The target is a coenzyme Q-binding protein COQ10 START domain-containing protein from Gemmata. Its site is a largely hydrophobic surface of strands, bordered by helices and proline-rich loops, and the binder is a helical miniprotein of 94 residues. All structures and changes in binding described here are computed, and none is measured.

Target sequence: MPDDVFTLRSPMPVSADELYAWHARPLAFRRRAPPWEDTRVVKQEGAFGADGFRVTLRTNVVGPVSGTWLAESYDFRPGLGFRDRQIEGPFAAFNHNHDFIPNGPDRSFLEDRIEYRVPLGWPGRVLGSGIVKRRLAQVFAVMGRH

Starting binder: MSEEERERRAEEFMRKILRKIREGDLDELMELVFPERMRELFRRMVESGDPEAMIQFMAASYMFIKKLREMGVSDEEIDEIGEELIERLLEAVE

Predicted complex (target, then binder):
Amino acid sequence: MPDDVFTLRSPMPVSADELYAWHARPLAFRRRAPPWEDTRVVKQEGAFGADGFRVTLRTNVVGPVSGTWLAESYDFRPGLGFRDRQIEGPFAAFNHNHDFIPNGPDRSFLEDRIEYRVPLGWPGRVLGSGIVKRRLAQVFAVMGRH
Amino acid sequence: MSEEERERRAEEFMRKILRKIREGDLDELMELVFPERMRELFRRMVESGDPEAMIQFMAASYMFIKKLREMGVSDEEIDEIGEELIERLLEAVE
Repeated sequence: MPDDVFTLRSPMPVSADELYAWHARPLAFRRRAPPWEDTRVVKQEGAFGADGFRVTLRTNVVGPVSGTWLAESYDFRPGLGFRDRQIEGPFAAFNHNHDFIPNGPDRSFLEDRIEYRVPLGWPGRVLGSGIVKRRLAQVFAVMGRH
Repeated sequence: MSEEERERRAEEFMRKILRKIREGDLDELMELVFPERMRELFRRMVESGDPEAMIQFMAASYMFIKKLREMGVSDEEIDEIGEELIERLLEAVE
């Protein structure tokens, strides 16, 4: 089982079908990549909409230092969602489910469910995950006071 | 730009990082590791709970930590420096 789960539902000003179509664009994976200077698609295998679709990205993560992400997409449900898994990248495990939930003809919700595990033996694991979790809990507490 | 040129620039940058770690120059480390673009990403993560910003920040952090380890920075040094830099970054978003 992954060590951590993050779920967020966001209202979107476009239909579910439009939201699905946006995720089919070649650089949709850039949103999950480290900060985006000089992000490059170095390989694509298969096609969006078919299980086993793979994209390999390289992007600068800190200054000129680059990292590689290889992601595989699967469980495509046209207009409704799909899943990604990390094949190669910074996490020990990374799974991302996208659900596109209709909210009338011109609106939708995007439900992101991210399951991830930090690399074993990384000394900063508790710091990085704990600090981010504490800040997210603070943000959610403020948002929930309405 | 070629991948070889990118690698040369990355190596030069990492040598500079290692020098600043050795010297204890936290102000310059902050500027090298967290330029304004990275600070904005952190701000989006902390203030709005943006999951894409969170994932991007964590991925960048872990990839950079991996590079530091490959260049011989100890886990204790990485944790100590990381805690100090994150604290400064939190102060900067307030």

Each mutant is compared with the parent, the best design up to that point. Replacements are always in the binder, and the residues they touch belong to the target.

E52F is examined first. The binder's Glu52, in helix 4, rests against the target's Arg31. Predicted binding is enhanced by the replacement. Phe52 reaches Arg32, His96, Asp112 and Ile114, so the ring probably fills a space that the carboxylate uses poorly. This mutant becomes the parent.

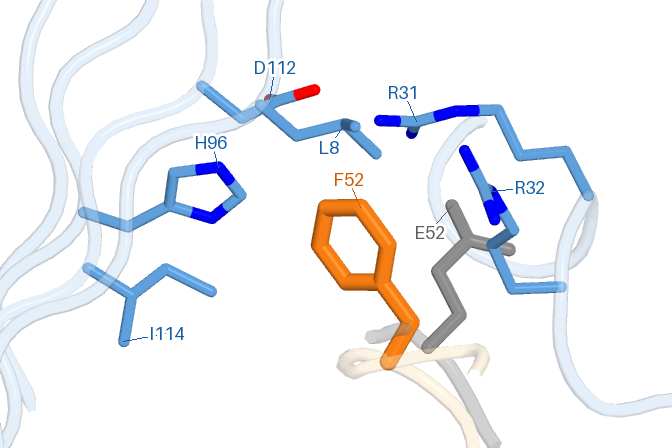
E52F, with the old side chain in gray, the new one in orange, and target residues including Arg32, His96, Asp112 and Ile114 in blue. In every panel, a dashed line is a polar contact in that particular model; some don't hold up in repeat predictions, and the text doesn't count them.

F52E and M58E come together. Phe52 holds the contacts just described, and Met58 lies against Phe91 and Tyr116. The predicted effect on binding is a reduction. Glu52 only grazes Arg31, while Glu58 keeps Phe91 and hydrogen-bonds to Tyr116. Losing the ring and placing a charge among aromatic residues could both be costly.

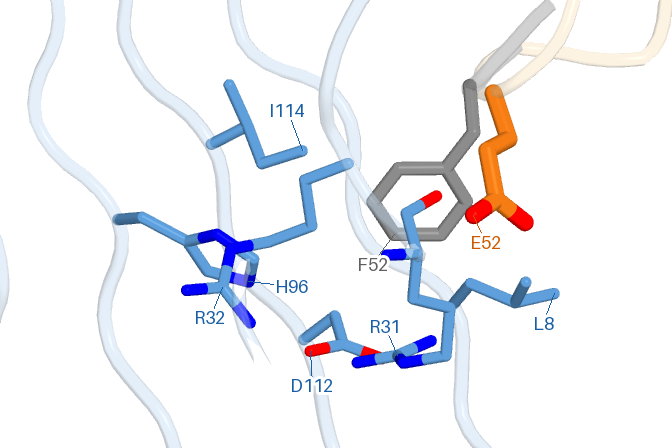
F52E among target Leu8, Arg31, Arg32, His96, Asp112 and Ile114.

M54K replaces a methionine with no steady partner in the parent. The substitution is predicted to be neutral with respect to affinity. Lys54 forms a salt bridge with Asp4 and touches Phe6, but the ion pair may only repay the water it displaces. The parent stays, as it does after any tie or loss.

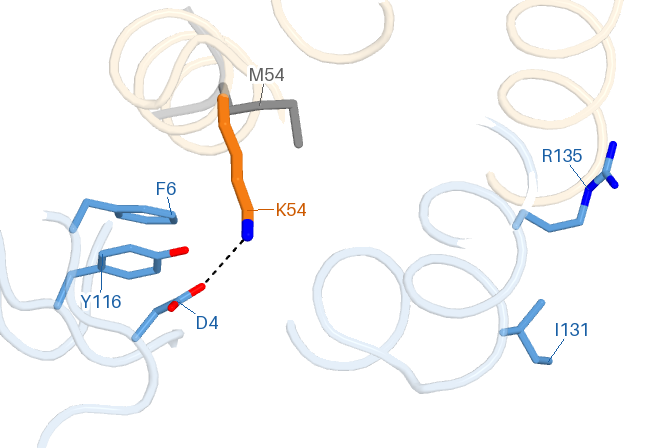
M54K near target Asp4, Phe6 and Tyr116.

A59I and Y62I alter neighboring turns of helix 4. Ala59 touches Trp69, Pro90 and Phe91, and Tyr62 touches Pro90, Phe91, Val118 and Pro119. The mutant's predicted affinity probably stays level with the parent's. Ile59 adds Trp36, and Ile62 trades Val118 for Trp122, apparently exchanging one nonpolar fit for a comparable one.

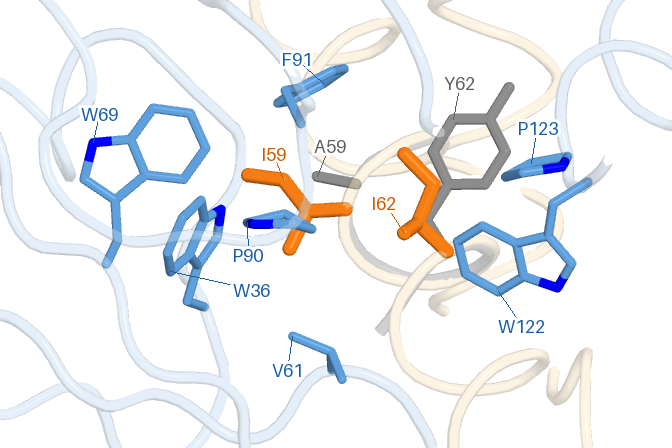
A59I and Y62I with target Trp36, Trp69, Pro90, Phe91 and Trp122.

Here F13Y and M58L are examined. Phe13, in helix 1, covers the target from Val62 to Val65, and Met58 meets Phe91 and Tyr116. Modelled binding is enhanced. Tyr13 keeps the same partners, while Leu58 meets Phe91, Pro123 and Leu127. The binder shifts, and its Tyr62 gains a hydrogen bond to the Pro119 backbone. A better seating of helix 4 is plausible, though neither replacement can be credited alone. Both are carried forward.

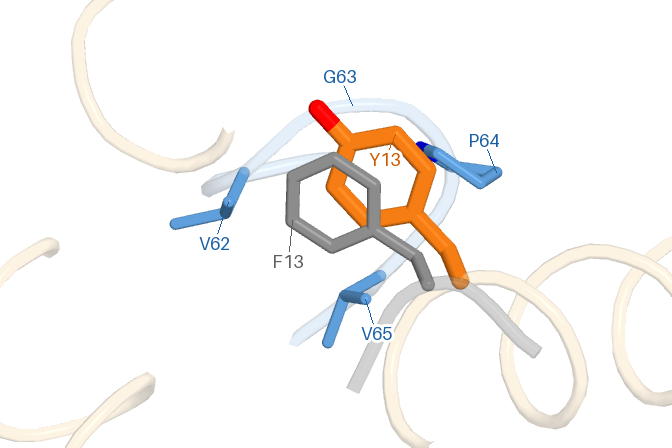
F13Y beside target Val62, Gly63, Pro64 and Val65.

L58V and E83F change the leucine against Phe91, Pro123 and Leu127, and a helix 5 glutamate paired with Arg125. The computed effect on binding is neutral. Val58 loses Pro123 but keeps its other partners, and Phe83 leans on Arg125. A smaller hydrophobe seems adequate at 58, and the salt bridge appears replaceable.

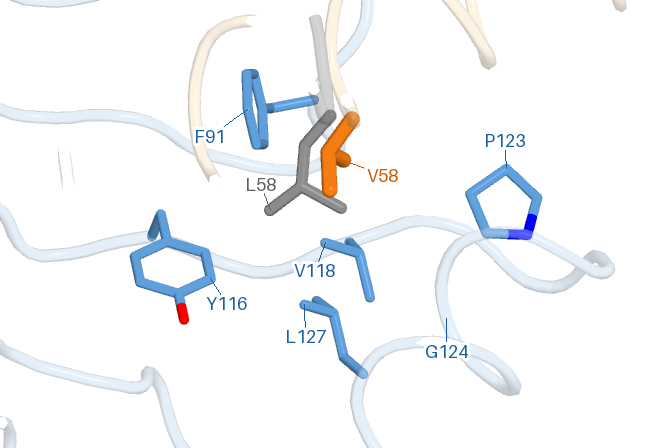
L58V with target Phe91, Pro123 and Leu127.

Y13F and F52E restore two starting residues. Tyr13 covers Val62 to Val65, and Phe52 now sits among Leu8, Arg31, Arg32, His96, Asp112 and Ile114. The pair greatly reduces predicted affinity. Phe13 retains the tyrosine's partners, whereas Glu52 merely brushes Arg32. Given the result of E52F alone, the missing ring at 52 is the likelier cause, although the hydroxyl at 13 may contribute.

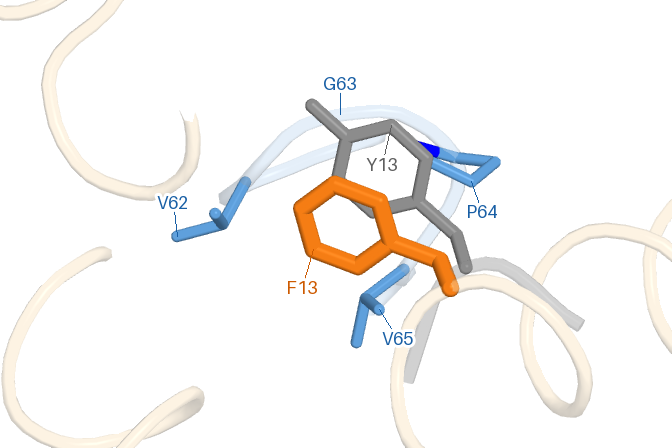
Y13F against target Val62, Gly63, Pro64 and Val65.

F64W enlarges a ring that touches Val62. The mutant's affinity is expected to stay level with the parent's. Trp64 keeps Val62 and reaches Trp122, suggesting room for a larger ring but little reward for it.

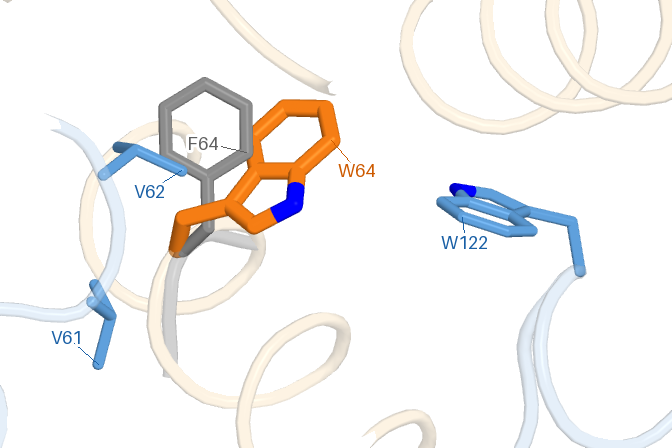
F64W with target Val61, Val62 and Trp122.

Here I65V and D79Q are examined. Ile65 contacts Trp122 and Pro123, and Asp79 forms a salt bridge with Arg125. Predicted binding is unaffected. Val65 keeps only Pro123, and Gln79 touches Val126. This ion pair also seems dispensable, though contacts gained elsewhere could mask a cost.

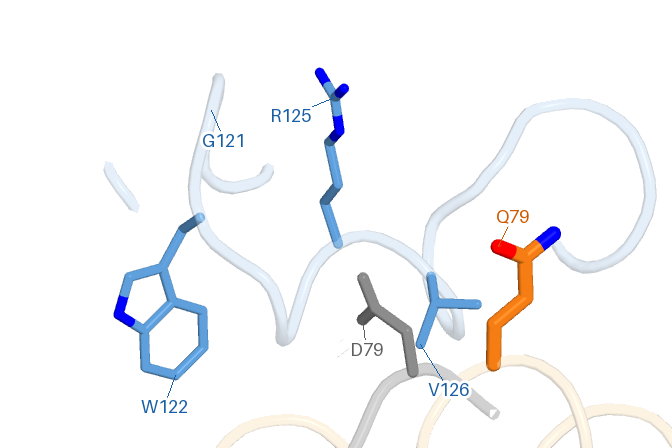
D79Q near target Trp122, Arg125 and Val126.

R9M and L90S replace an arginine lying on Pro64 and a leucine that scarcely reaches Arg135. Their modelled effect on binding is neutral. Met9 keeps Pro64, and Ser90 has no steady partner. Position 9 probably needs no charge for that contact, and position 90 has little to lose.

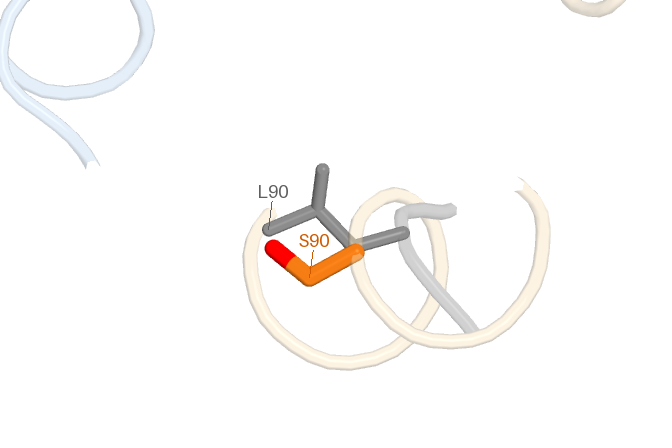
L90S, with the old binder laid onto the new pose and no target residue close enough to draw.

G49Q and Y62W come together. Gly49, in a loop, grazes Arg145. Tyr62 lies against Pro90, Val118, Pro119 and Pro123, and hydrogen-bonds to the backbone of Pro119 and Gly124. The substitutions reduce predicted affinity. Gln49 finds no steady partner, and the binder shifts as Trp62 meets Val118, Pro119, Trp122 and Leu127 without those hydrogen bonds. Since the mutant with Ile62 holds level, excess bulk or the lost flexibility of glycine is a likelier cause than the missing hydroxyl.

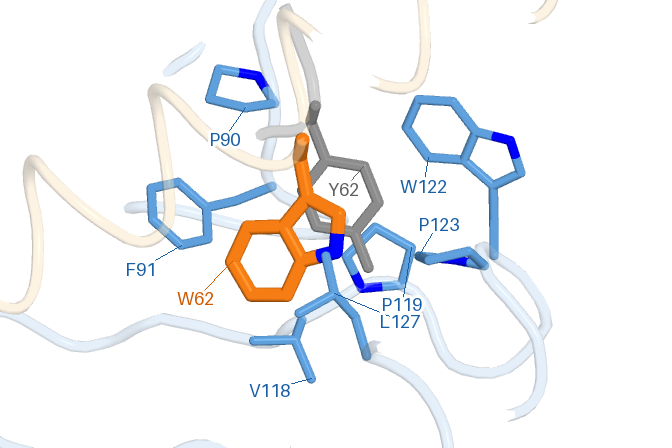
Y62W among target Pro90, Val118, Pro119, Trp122 and Leu127.

M38Q and K67R change a helix 3 methionine that touches Trp36 and a helix 4 lysine that touches Val65. The mutant's predicted affinity rises above the parent's. Gln38 hydrogen-bonds to Asn60 and the Val61 backbone and contacts Val62, and the binder's Arg37 also bonds to Asn60. Arg67 only skims Val65 and Ser66. An amide suits an exposed strand edge, which may explain the gain, but it is not tested alone. Both replacements enter the parent.

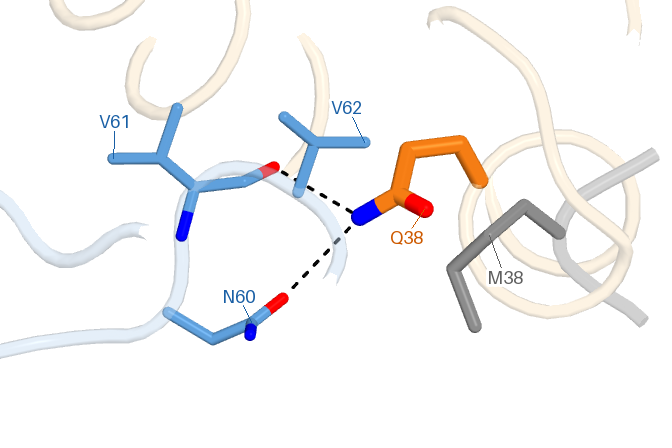
M38Q with target Asn60, Val61 and Val62, the old binder laid onto the new pose.

Here Y62Q and I86V are examined. Tyr62 has the same contacts as before, and Ile86 touches Trp122 and Val126. Computed binding is unaffected. Gln62 keeps Pro90 and Pro119, including the bond to the Pro119 backbone, and Val86 keeps the isoleucine's partners. Position 62 apparently does not require a ring.

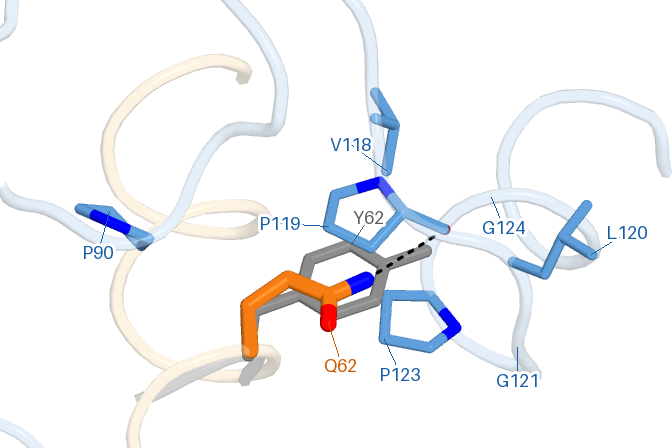
Y62Q beside target Pro90, Pro119 and Gly124.

A10G and I55V trim an alanine on Val65 and an isoleucine among Phe6, Phe91, Phe94 and Tyr116. The predicted effect on binding is neutral. Gly10 makes only faint contact with Pro64 and Val65, while Val55 loses Tyr116 but keeps the phenylalanines, which probably preserves the packing that matters.

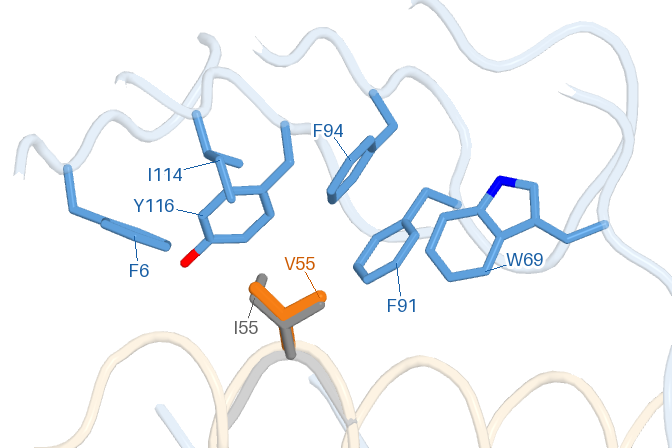
I55V among target Phe6, Phe91, Phe94 and Tyr116.

M71A and V93L replace residues without steady target contacts. The substitutions are neutral with respect to modelled affinity. Ala71 still has no partner, and Leu93 just brushes Arg135, as befits peripheral positions. The binder's Arg37 and Gln38 lose their hydrogen bonds to Asn60 here, so those bonds may not be essential.

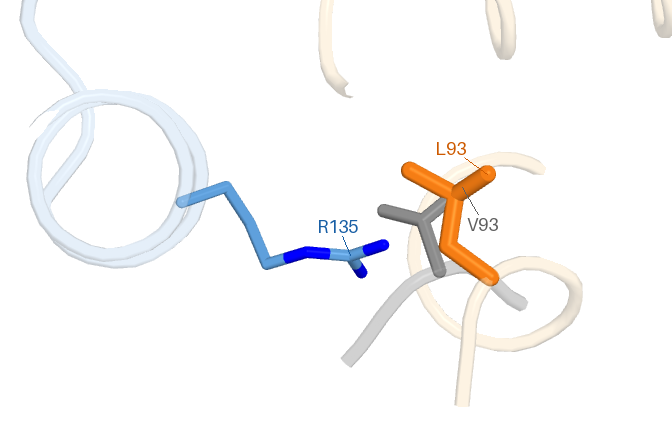
V93L near target Arg135.

R37E and L58Q change the arginine bonded to Asn60 and the leucine against Phe91, Pro123 and Leu127. The mutant's predicted affinity sinks below the parent's. Glu37 has no steady partner, and Gln58 keeps Phe91 and hydrogen-bonds to Tyr116 but loses Pro123 and Leu127. As with Glu58, that bond may not pay for a polar group in nonpolar surroundings, though the charge reversal at 37 could share the cost.

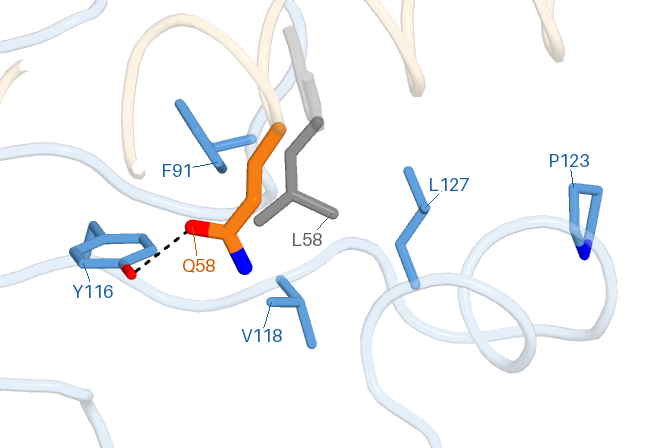
L58Q with target Phe91, Tyr116, Pro123 and Leu127.

Here M14I and S61A are examined. Met14 touches Val65, and Ser61 sits against Trp122 and Pro123. Predicted binding is diminished. Ile14 keeps Val65, but Ala61 only grazes Leu127, and the binder shifts, taking its Phe34 off Trp122. The serine may help seat that part of the target, although the branched isoleucine could also disturb helix 1.

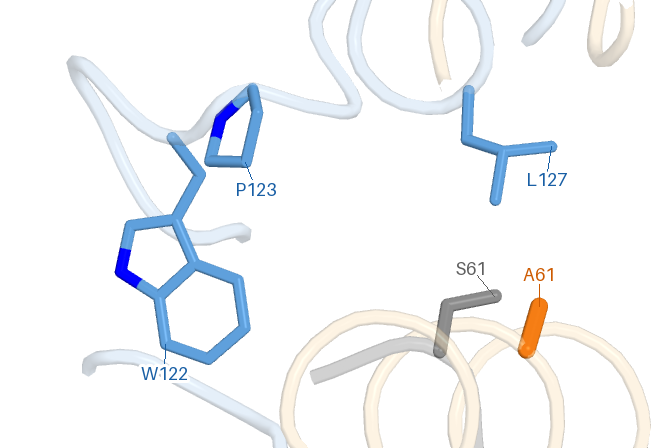
S61A near target Trp122, Pro123 and Leu127.

The best design overall is the M38Q and K67R mutant, which also carries E52F, F13Y and M58L. It is predicted to bind far better than the starting design, and its interface is modelled with confidence.

Final binder: MSEEERERRAEEYMRKILRKIREGDLDELMELVFPERQRELFRRMVESGDPFAMIQFLAASYMFIKRLREMGVSDEEIDEIGEELIERLLEAVE

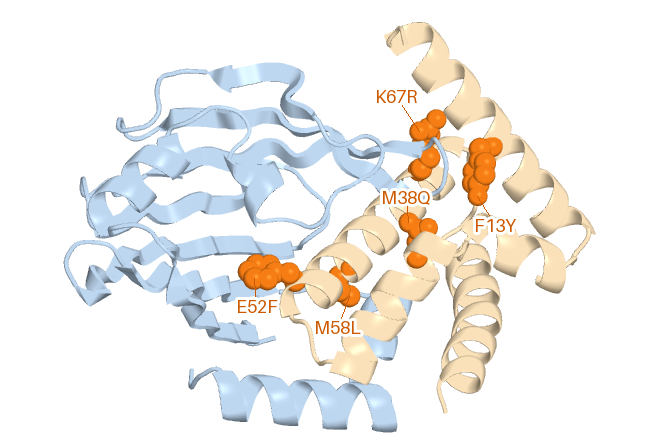
The whole final complex, with the target in pale blue, the binder in pale orange and the side chains that differ from the start as orange spheres.

The predictions favor a binder whose helix 4 presents a mostly nonpolar face to the site. The clearest preference is for phenylalanine at binder position 52, which ends up against the target's Phe6, Leu8, Asp112 and Ile114. Aliphatic side chains suit binder positions 55, 58 and 59, around the target's Phe91, while position 62 accepts tyrosine, isoleucine or glutamine in the combinations tried. With less certainty, the predictions favor tyrosine at binder position 13 over the target's Val62 to Val65, glutamine at 38 by the target's strand edge, arginine at 67, and a small serine at 61 against the target's Trp122 and Pro123.

The modelled results argue most strongly against glutamate at binder position 52. Glutamate or glutamine at 58, tryptophan at 62 and alanine at 61 also deserve caution, though each appears only alongside another replacement. Individual salt bridges to the target's Asp4 or Arg125 make little predicted difference.